Client: The target is the MJ1316 RNA cyclic group end recognition domain-containing protein from Aciduliprofundum, with this sequence: MVRKILNEYKWRQDRDFNLIEVHYIDRLSPRGYAILKGEDIEDMGDRFIFTKNGMIPYHRVIRILYDGKIIYEKTRGYHNKYSKKP

The starting nanobody, numbered sequentially along its chain, is: QVQLQESGGGLVQAGGSLRLSCAVSGSIAEIDSEDWYRQAPGKQRELVASLLSDGITTYADSVKGRFTITRDNAKNTVYLQMNSLKPEDTAVYYCHAVLLTADSGPLFKHYWGQGTQVTVSS

Here is the predicted structure of the unmutated complex.
């Protein structure tokens, strides 16, 4: 799901991938998640989103925003008290 | 620094068993997954077994029912139990882990062991 959505927004000519934000679980953050901007994504692999400084497993993604609007939100089986709408 | 150290490889007759171990050491903040890969001479490296941090396991079709991946959390060690071994299982077996360290920041990195040879004779 996550990989498919990111690839769709990356390669569609009517989308600006720089407007993508990926919110992922980060236990060190006070709010429980960190933000990866579309401009920092180098590639979408089979299991991971690759960036210059490391990678994020797809299963850790909790939300994807496009132009400030939520286009994906993980709802199954996990409630993080630090997850808040941006 | 994170290090992965494989052991337990060797020579075994077809039908036999081996247990590979992979000790994961270093300042580990969080483990996402641990995997075993193998590479036979002249072949590409292939995924054999995978263990996610939530306990979900997956196996290549060629080893399903014969190989079992498990973890000992107290020892930070993952095992590959290999039963009913066949000559086509002959390969170098590599431990692979996806994890966070204090040095990696908030993004995951992957690490490989040096490999351990498994040779199955007929």

Consultant: Every structure and binding outcome here is computed rather than measured.

Client: The first mutant is E30L, in CDR1, where the glutamate forms a salt bridge with the target's R60. What happens?

Consultant: It is a predicted loss, with no reliable pose. Leucine cannot pair with arginine's charge, which may explain it.

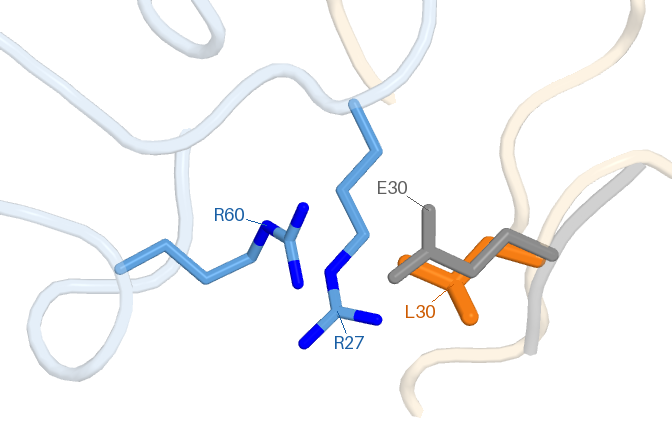
E30L is shown near R27 and R60, with the old side chain gray, the new one orange and target residues blue. These views use one predicted model apiece and draw its polar contacts as dashes; the text follows the consensus of the predictions, so the two can differ.

Client: Next is D32I/V98F/L107F/F108Q. D32 touches the target's P57 and hydrogen-bonds to H59. In CDR3, V98 touches target F48 and M55, while L107 meets Y24, N53, G54 and I56. F108 lies against target M55, P57 and R60, its backbone hydrogen-bonded to that of M55.

Consultant: The predicted loss is large, and the binder's placement becomes uncertain. With so much of the interface altered, no single mutation can be blamed.

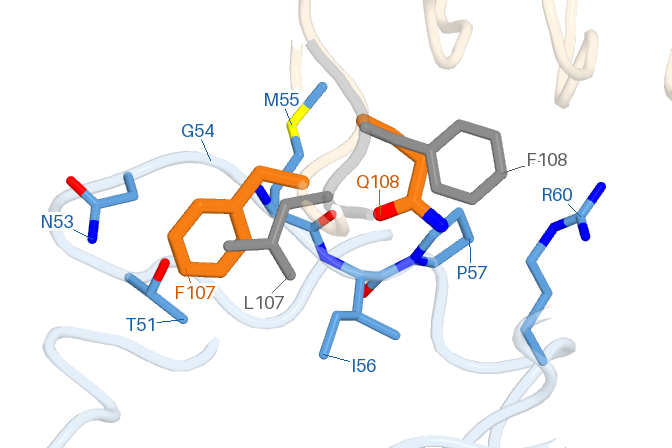
L107F and F108Q are overlaid on the earlier pose, near target residues including G54, M55 and P57.

Client: What about L107Y alone, changing the leucine beside the target's Y24, N53, G54 and I56?

Consultant: That gives a predicted loss. No dependable pose emerges, so I can only suggest that the larger ring fits poorly in this design.

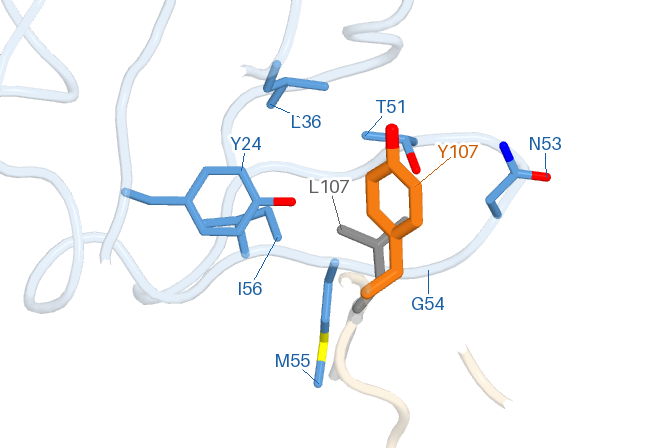
L107Y is shown with target residues including Y24, N53, G54 and I56.

Client: And F108V, replacing the ring against the target's M55, P57 and R60?

Consultant: A large predicted loss follows, without a trustworthy pose. Valine probably cannot cover the surface that the broad, flat ring does.

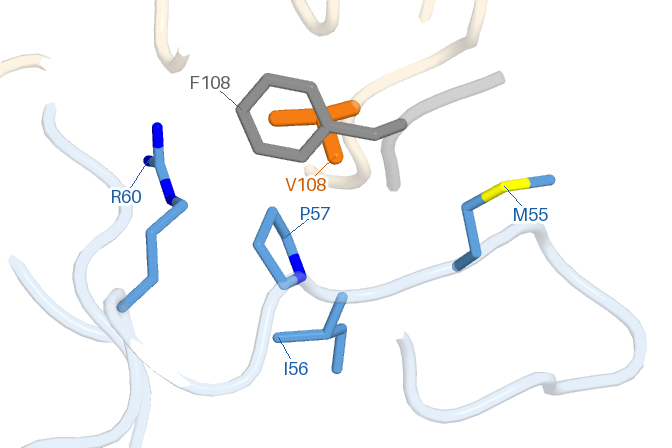
F108V is shown with the target's M55, I56, P57 and R60.

Client: Now E30D/I31P/V98A/P106V. E30 pairs with the target's R60, I31 has no lasting contact, V98 touches F48 and M55, and P106 rests on D26.

Consultant: This is also a large predicted loss, with no settled placement. Shorter side chains may weaken contacts, and adding or removing proline may reshape the loops, but these effects cannot be separated.

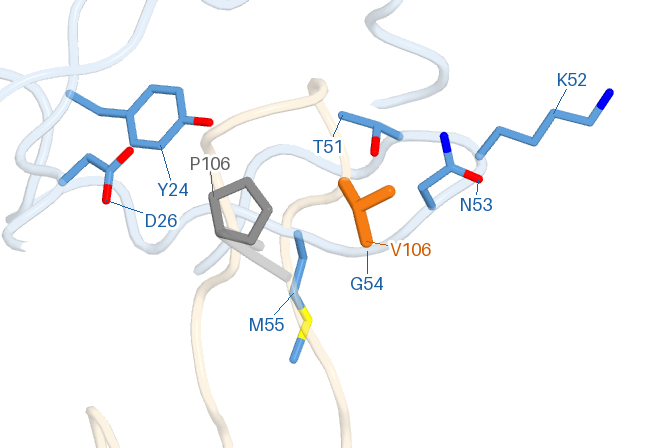
P106V is overlaid on the earlier pose, near target residues including Y24 and D26.

Client: How does H110Q fare? This CDR3 histidine leans on the target's M55.

Consultant: It brings a predicted gain and becomes the best design so far. Glutamine still touches M55. The binder's D32 now meets target R60, and framework Y37 hydrogen-bonds to target R47 while binder L47 packs against it. L107 loses target Y24. Perhaps the flexible side chain lets the binder settle differently.

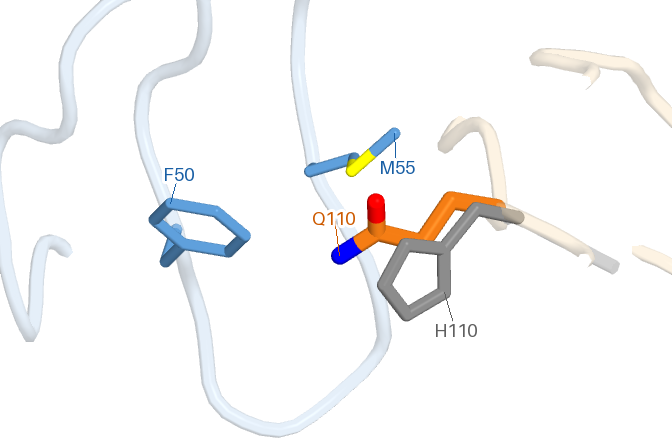
H110Q is shown beside the target's F50 and M55.

Client: With Q110 carried forward, what about S33W? That CDR1 serine hydrogen-bonds to the target's R47.

Consultant: The result is a large predicted loss and no credible pose. Tryptophan removes the hydroxyl and is probably too bulky here.

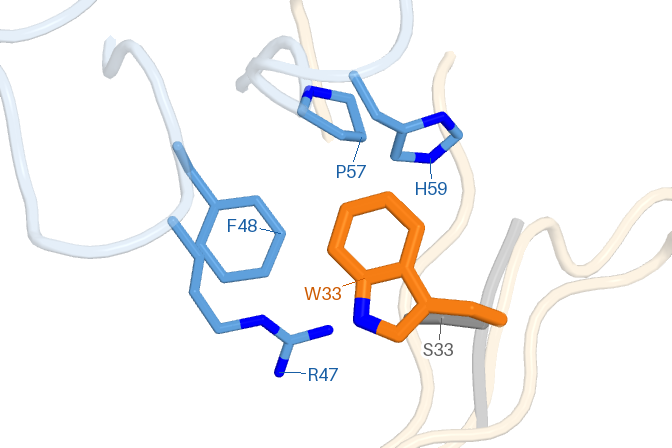
S33W is overlaid on the earlier pose, near the target's R47, F48, P57 and H59.

Client: Next comes E30L/S53D/L100M/L107Y. E30 pairs with the target's R60, and L107 touches N53, G54 and I56. Neither S53 in CDR2 nor L100 in CDR3 makes a steady contact.

Consultant: Together they give a predicted gain, and all carry forward in the best design so far. The binder's D53 forms salt bridges with target R27 and R60, L30 rests on L28, and M100 grazes D26 and L28. Y107 adds target L36 and T51 to leucine's contacts. The backbone of P106 hydrogen-bonds to target Y24, while binder H96 leaves F48.

Client: Yet E30L and L107Y are each predicted losses alone.

Consultant: Yes, so context matters. D53 may take over E30's pairing with R60, freeing position 30 for a nonpolar contact. Q110 is also present now, and this mutant cannot assign the credit.

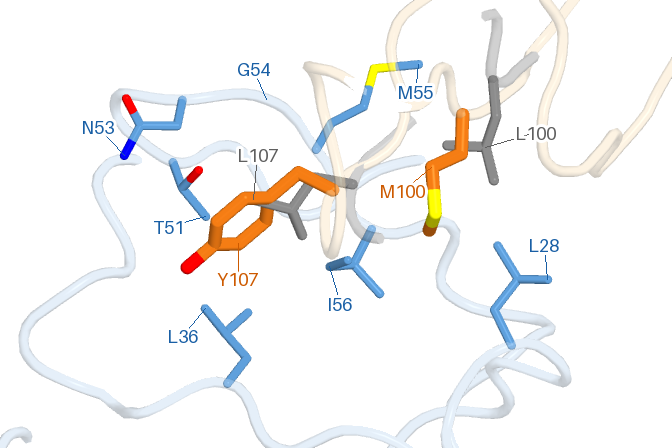
L107Y and L100M are shown with target residues including L28, L36, T51 and N53.

Client: What if M100L restores leucine, where methionine just brushes the target's D26 and L28?

Consultant: The reversal is a predicted loss. Leucine brushes the same residues. Binder S50 gains a hydrogen bond to target R47, but L30 loses L28. Methionine evidently helps, although its own faint contacts do not explain why.

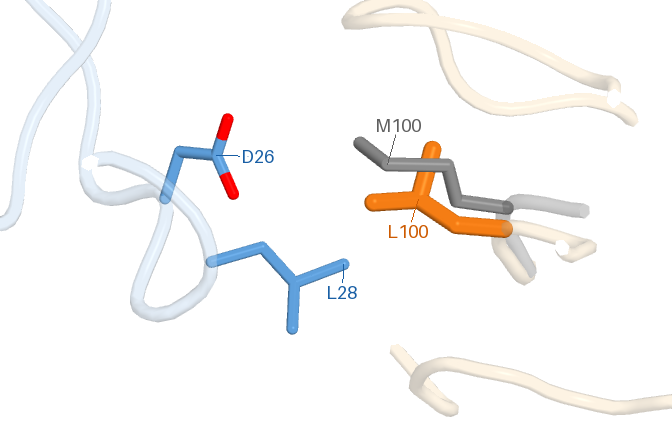
M100L is shown beside the target's D26 and L28.

Client: Then F108I, again changing the ring on the target's M55, P57 and R60?

Consultant: It produces a large predicted loss, with no reliable pose. Isoleucine is hydrophobic but branched like valine, which suggests that shape matters here.

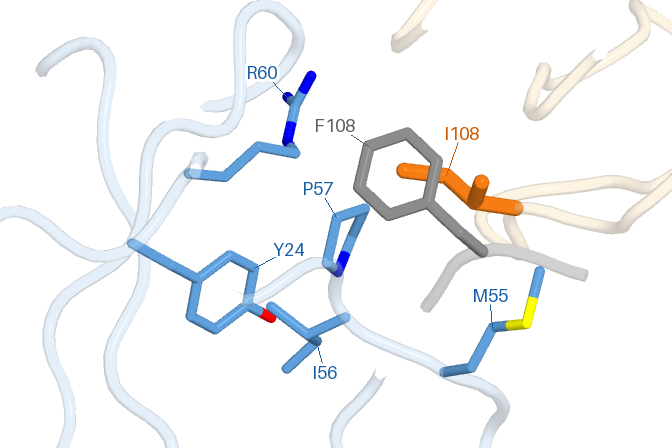
F108I is shown with target residues including M55, P57 and R60.

Client: How about Y107I? The tyrosine spans the target's L36, T51, N53, G54 and I56.

Consultant: Here there is a predicted loss. Isoleucine keeps G54 and I56 and adds M55, but misses L36, T51 and N53. Binder H96 regains target F48, while L30 loses L28. Tyrosine's reach seems useful in this design, though not in the starting one.

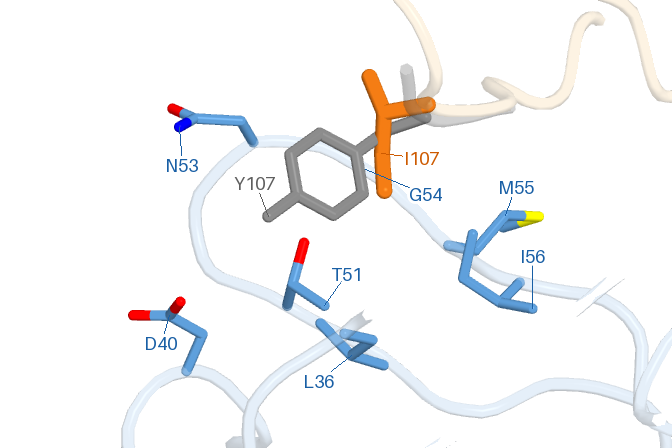
Y107I is shown with target residues including L36, T51, N53 and I56.

Client: Next is D35S/L52I/F108L/K109R. D35 forms a salt bridge with the target's R47, L52 touches H59, F108 covers M55, P57 and R60, and K109 skims N53 and M55.

Consultant: The combination is a large predicted loss. S35 offers R47 only a hydrogen bond, and L108 keeps its backbone bond to M55 but stops packing against it. I52 and R109 retain the old contacts. H96 regains target F48, but L30, P106 and Y107 lose L28, Y24 and T51 respectively. The missing charge and ring are plausible causes, though neither is isolated.

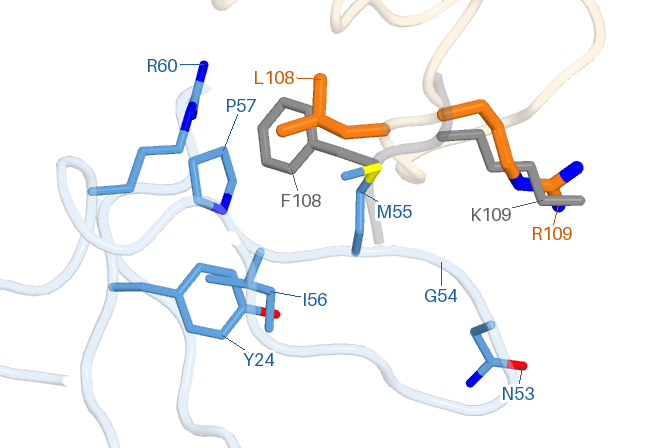
F108L and K109R are shown with target residues including N53, M55, P57 and R60.

Client: And F108H, putting a different ring against the target's M55, P57 and R60?

Consultant: That too is a large predicted loss. Histidine keeps the backbone bond and touches M55 and P57, but not R60. Binder D32 stops packing on target H59, although I31's backbone bonds to R27 and M100 settles on L28. A smaller, polar ring apparently cannot replace phenylalanine.

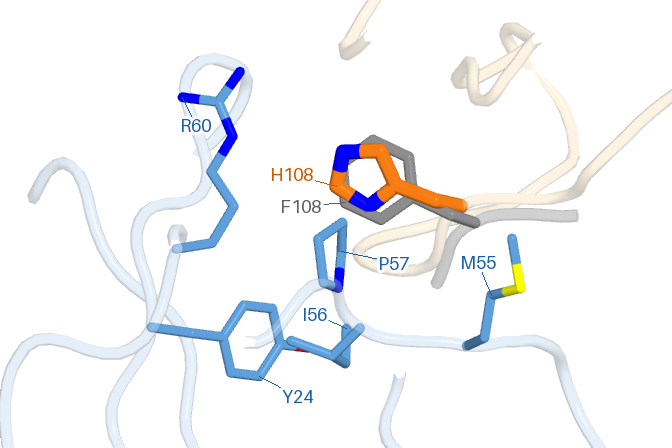
F108H is shown with target residues including M55, P57 and R60.

Client: What does D53H do? The aspartate pairs with the target's R27 and R60.

Consultant: It leads to a predicted loss. The pose shifts, and histidine packs against and hydrogen-bonds to target H59 instead. Binder D32 trades its salt bridge with R60 for one with R47, and P106 packs on Y24 and D26. L30 loses target L28, and Y37 its bond to R47. The arginines probably favor a negative partner.

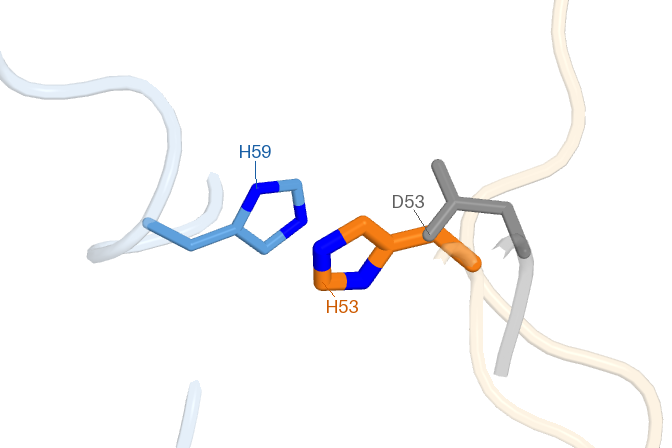
D53H is shown beside the target's H59, with the old binder overlaid on the new pose.

Client: And D53E, lengthening the acid that pairs with the target's R27 and R60?

Consultant: The prediction is essentially unchanged, so D53 stays. Glutamate keeps both salt bridges in a shifted pose. F108 adds target I56, while D35 loses its pairing with R47 and V98 leaves M55. Charge seems to matter more than length at position 53.

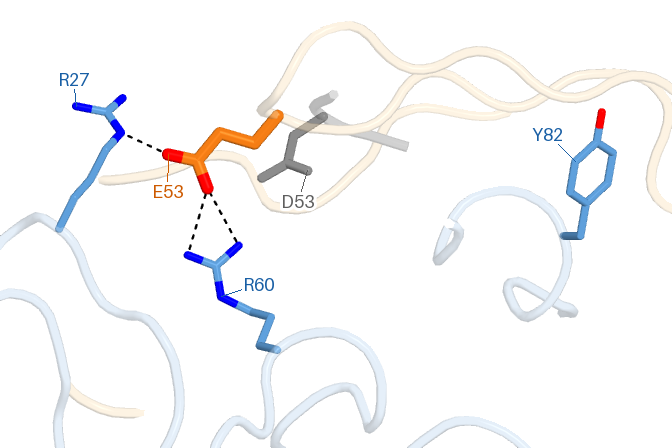
D53E is shown with the target's R27, R60 and Y82.

Client: What about M100H, where methionine lightly touches the target's D26 and L28?

Consultant: It comes out as a predicted loss. Histidine packs against L28, so closer contact is not enough. Methionine's flexible, unbranched chain may suit this spot better than either histidine or leucine.

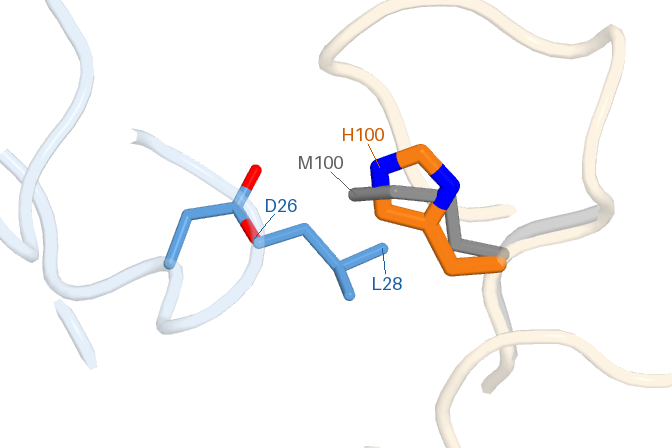
M100H is shown beside the target's D26 and L28.

Client: Then K109L, in CDR3, where lysine skims the target's N53 and M55?

Consultant: A predicted gain makes this the best design so far. Leucine only grazes N53, G54 and M55, and Y107 loses I56, so the contacts offer little explanation. Removing a positive charge near an arginine-rich surface might help.

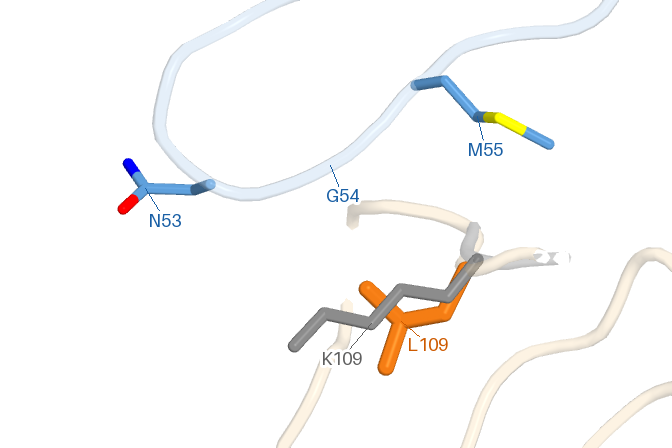
K109L is shown beside the target's N53, G54 and M55.

Client: Which design is best overall?

Consultant: The one carrying E30L/S53D/L100M/L107Y/K109L/H110Q, a large predicted gain over the start with a confidently modelled interface: QVQLQESGGGLVQAGGSLRLSCAVSGSIALIDSEDWYRQAPGKQRELVASLLDDGITTYADSVKGRFTITRDNAKNTVYLQMNSLKPEDTAVYYCHAVLMTADSGPYFLQYWGQGTQVTVSS

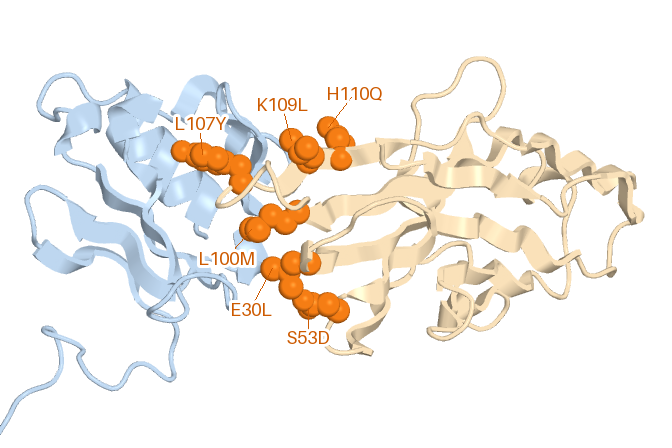
The final complex is shown with the target pale blue, the binder pale orange and the side chains that differ from the start as orange spheres.

Client: So what does this target want from a binder?

Consultant: The predictions favor a CDR3 that lies along the target's M55 strand. Phenylalanine at binder position 108 anchors it, bonding backbone to backbone with M55 and covering M55, P57 and R60. Binder H96 and V98 pack on target F48, V98 and Q110 meet M55, and the backbone of P106 bonds to Y24.

They also favor acids facing the target's basic residues: binder D32 at H59 and R60, D35 at R47, and aspartate or glutamate at 53 for R27 and R60. Binder Y37 and L47 add support at target R47, and L52 at H59. Glutamine is preferred at 110, leucine at 109 and methionine at 100. Tyrosine at 107, reaching target T51, N53 and G54, is favored only alongside the other retained mutations.

The predictions argue against replacing F108 with aliphatic or polar residues, putting tryptophan at 33, or losing the acid at 53. They also discourage removing E30 unless another acid is placed to meet the target's R60.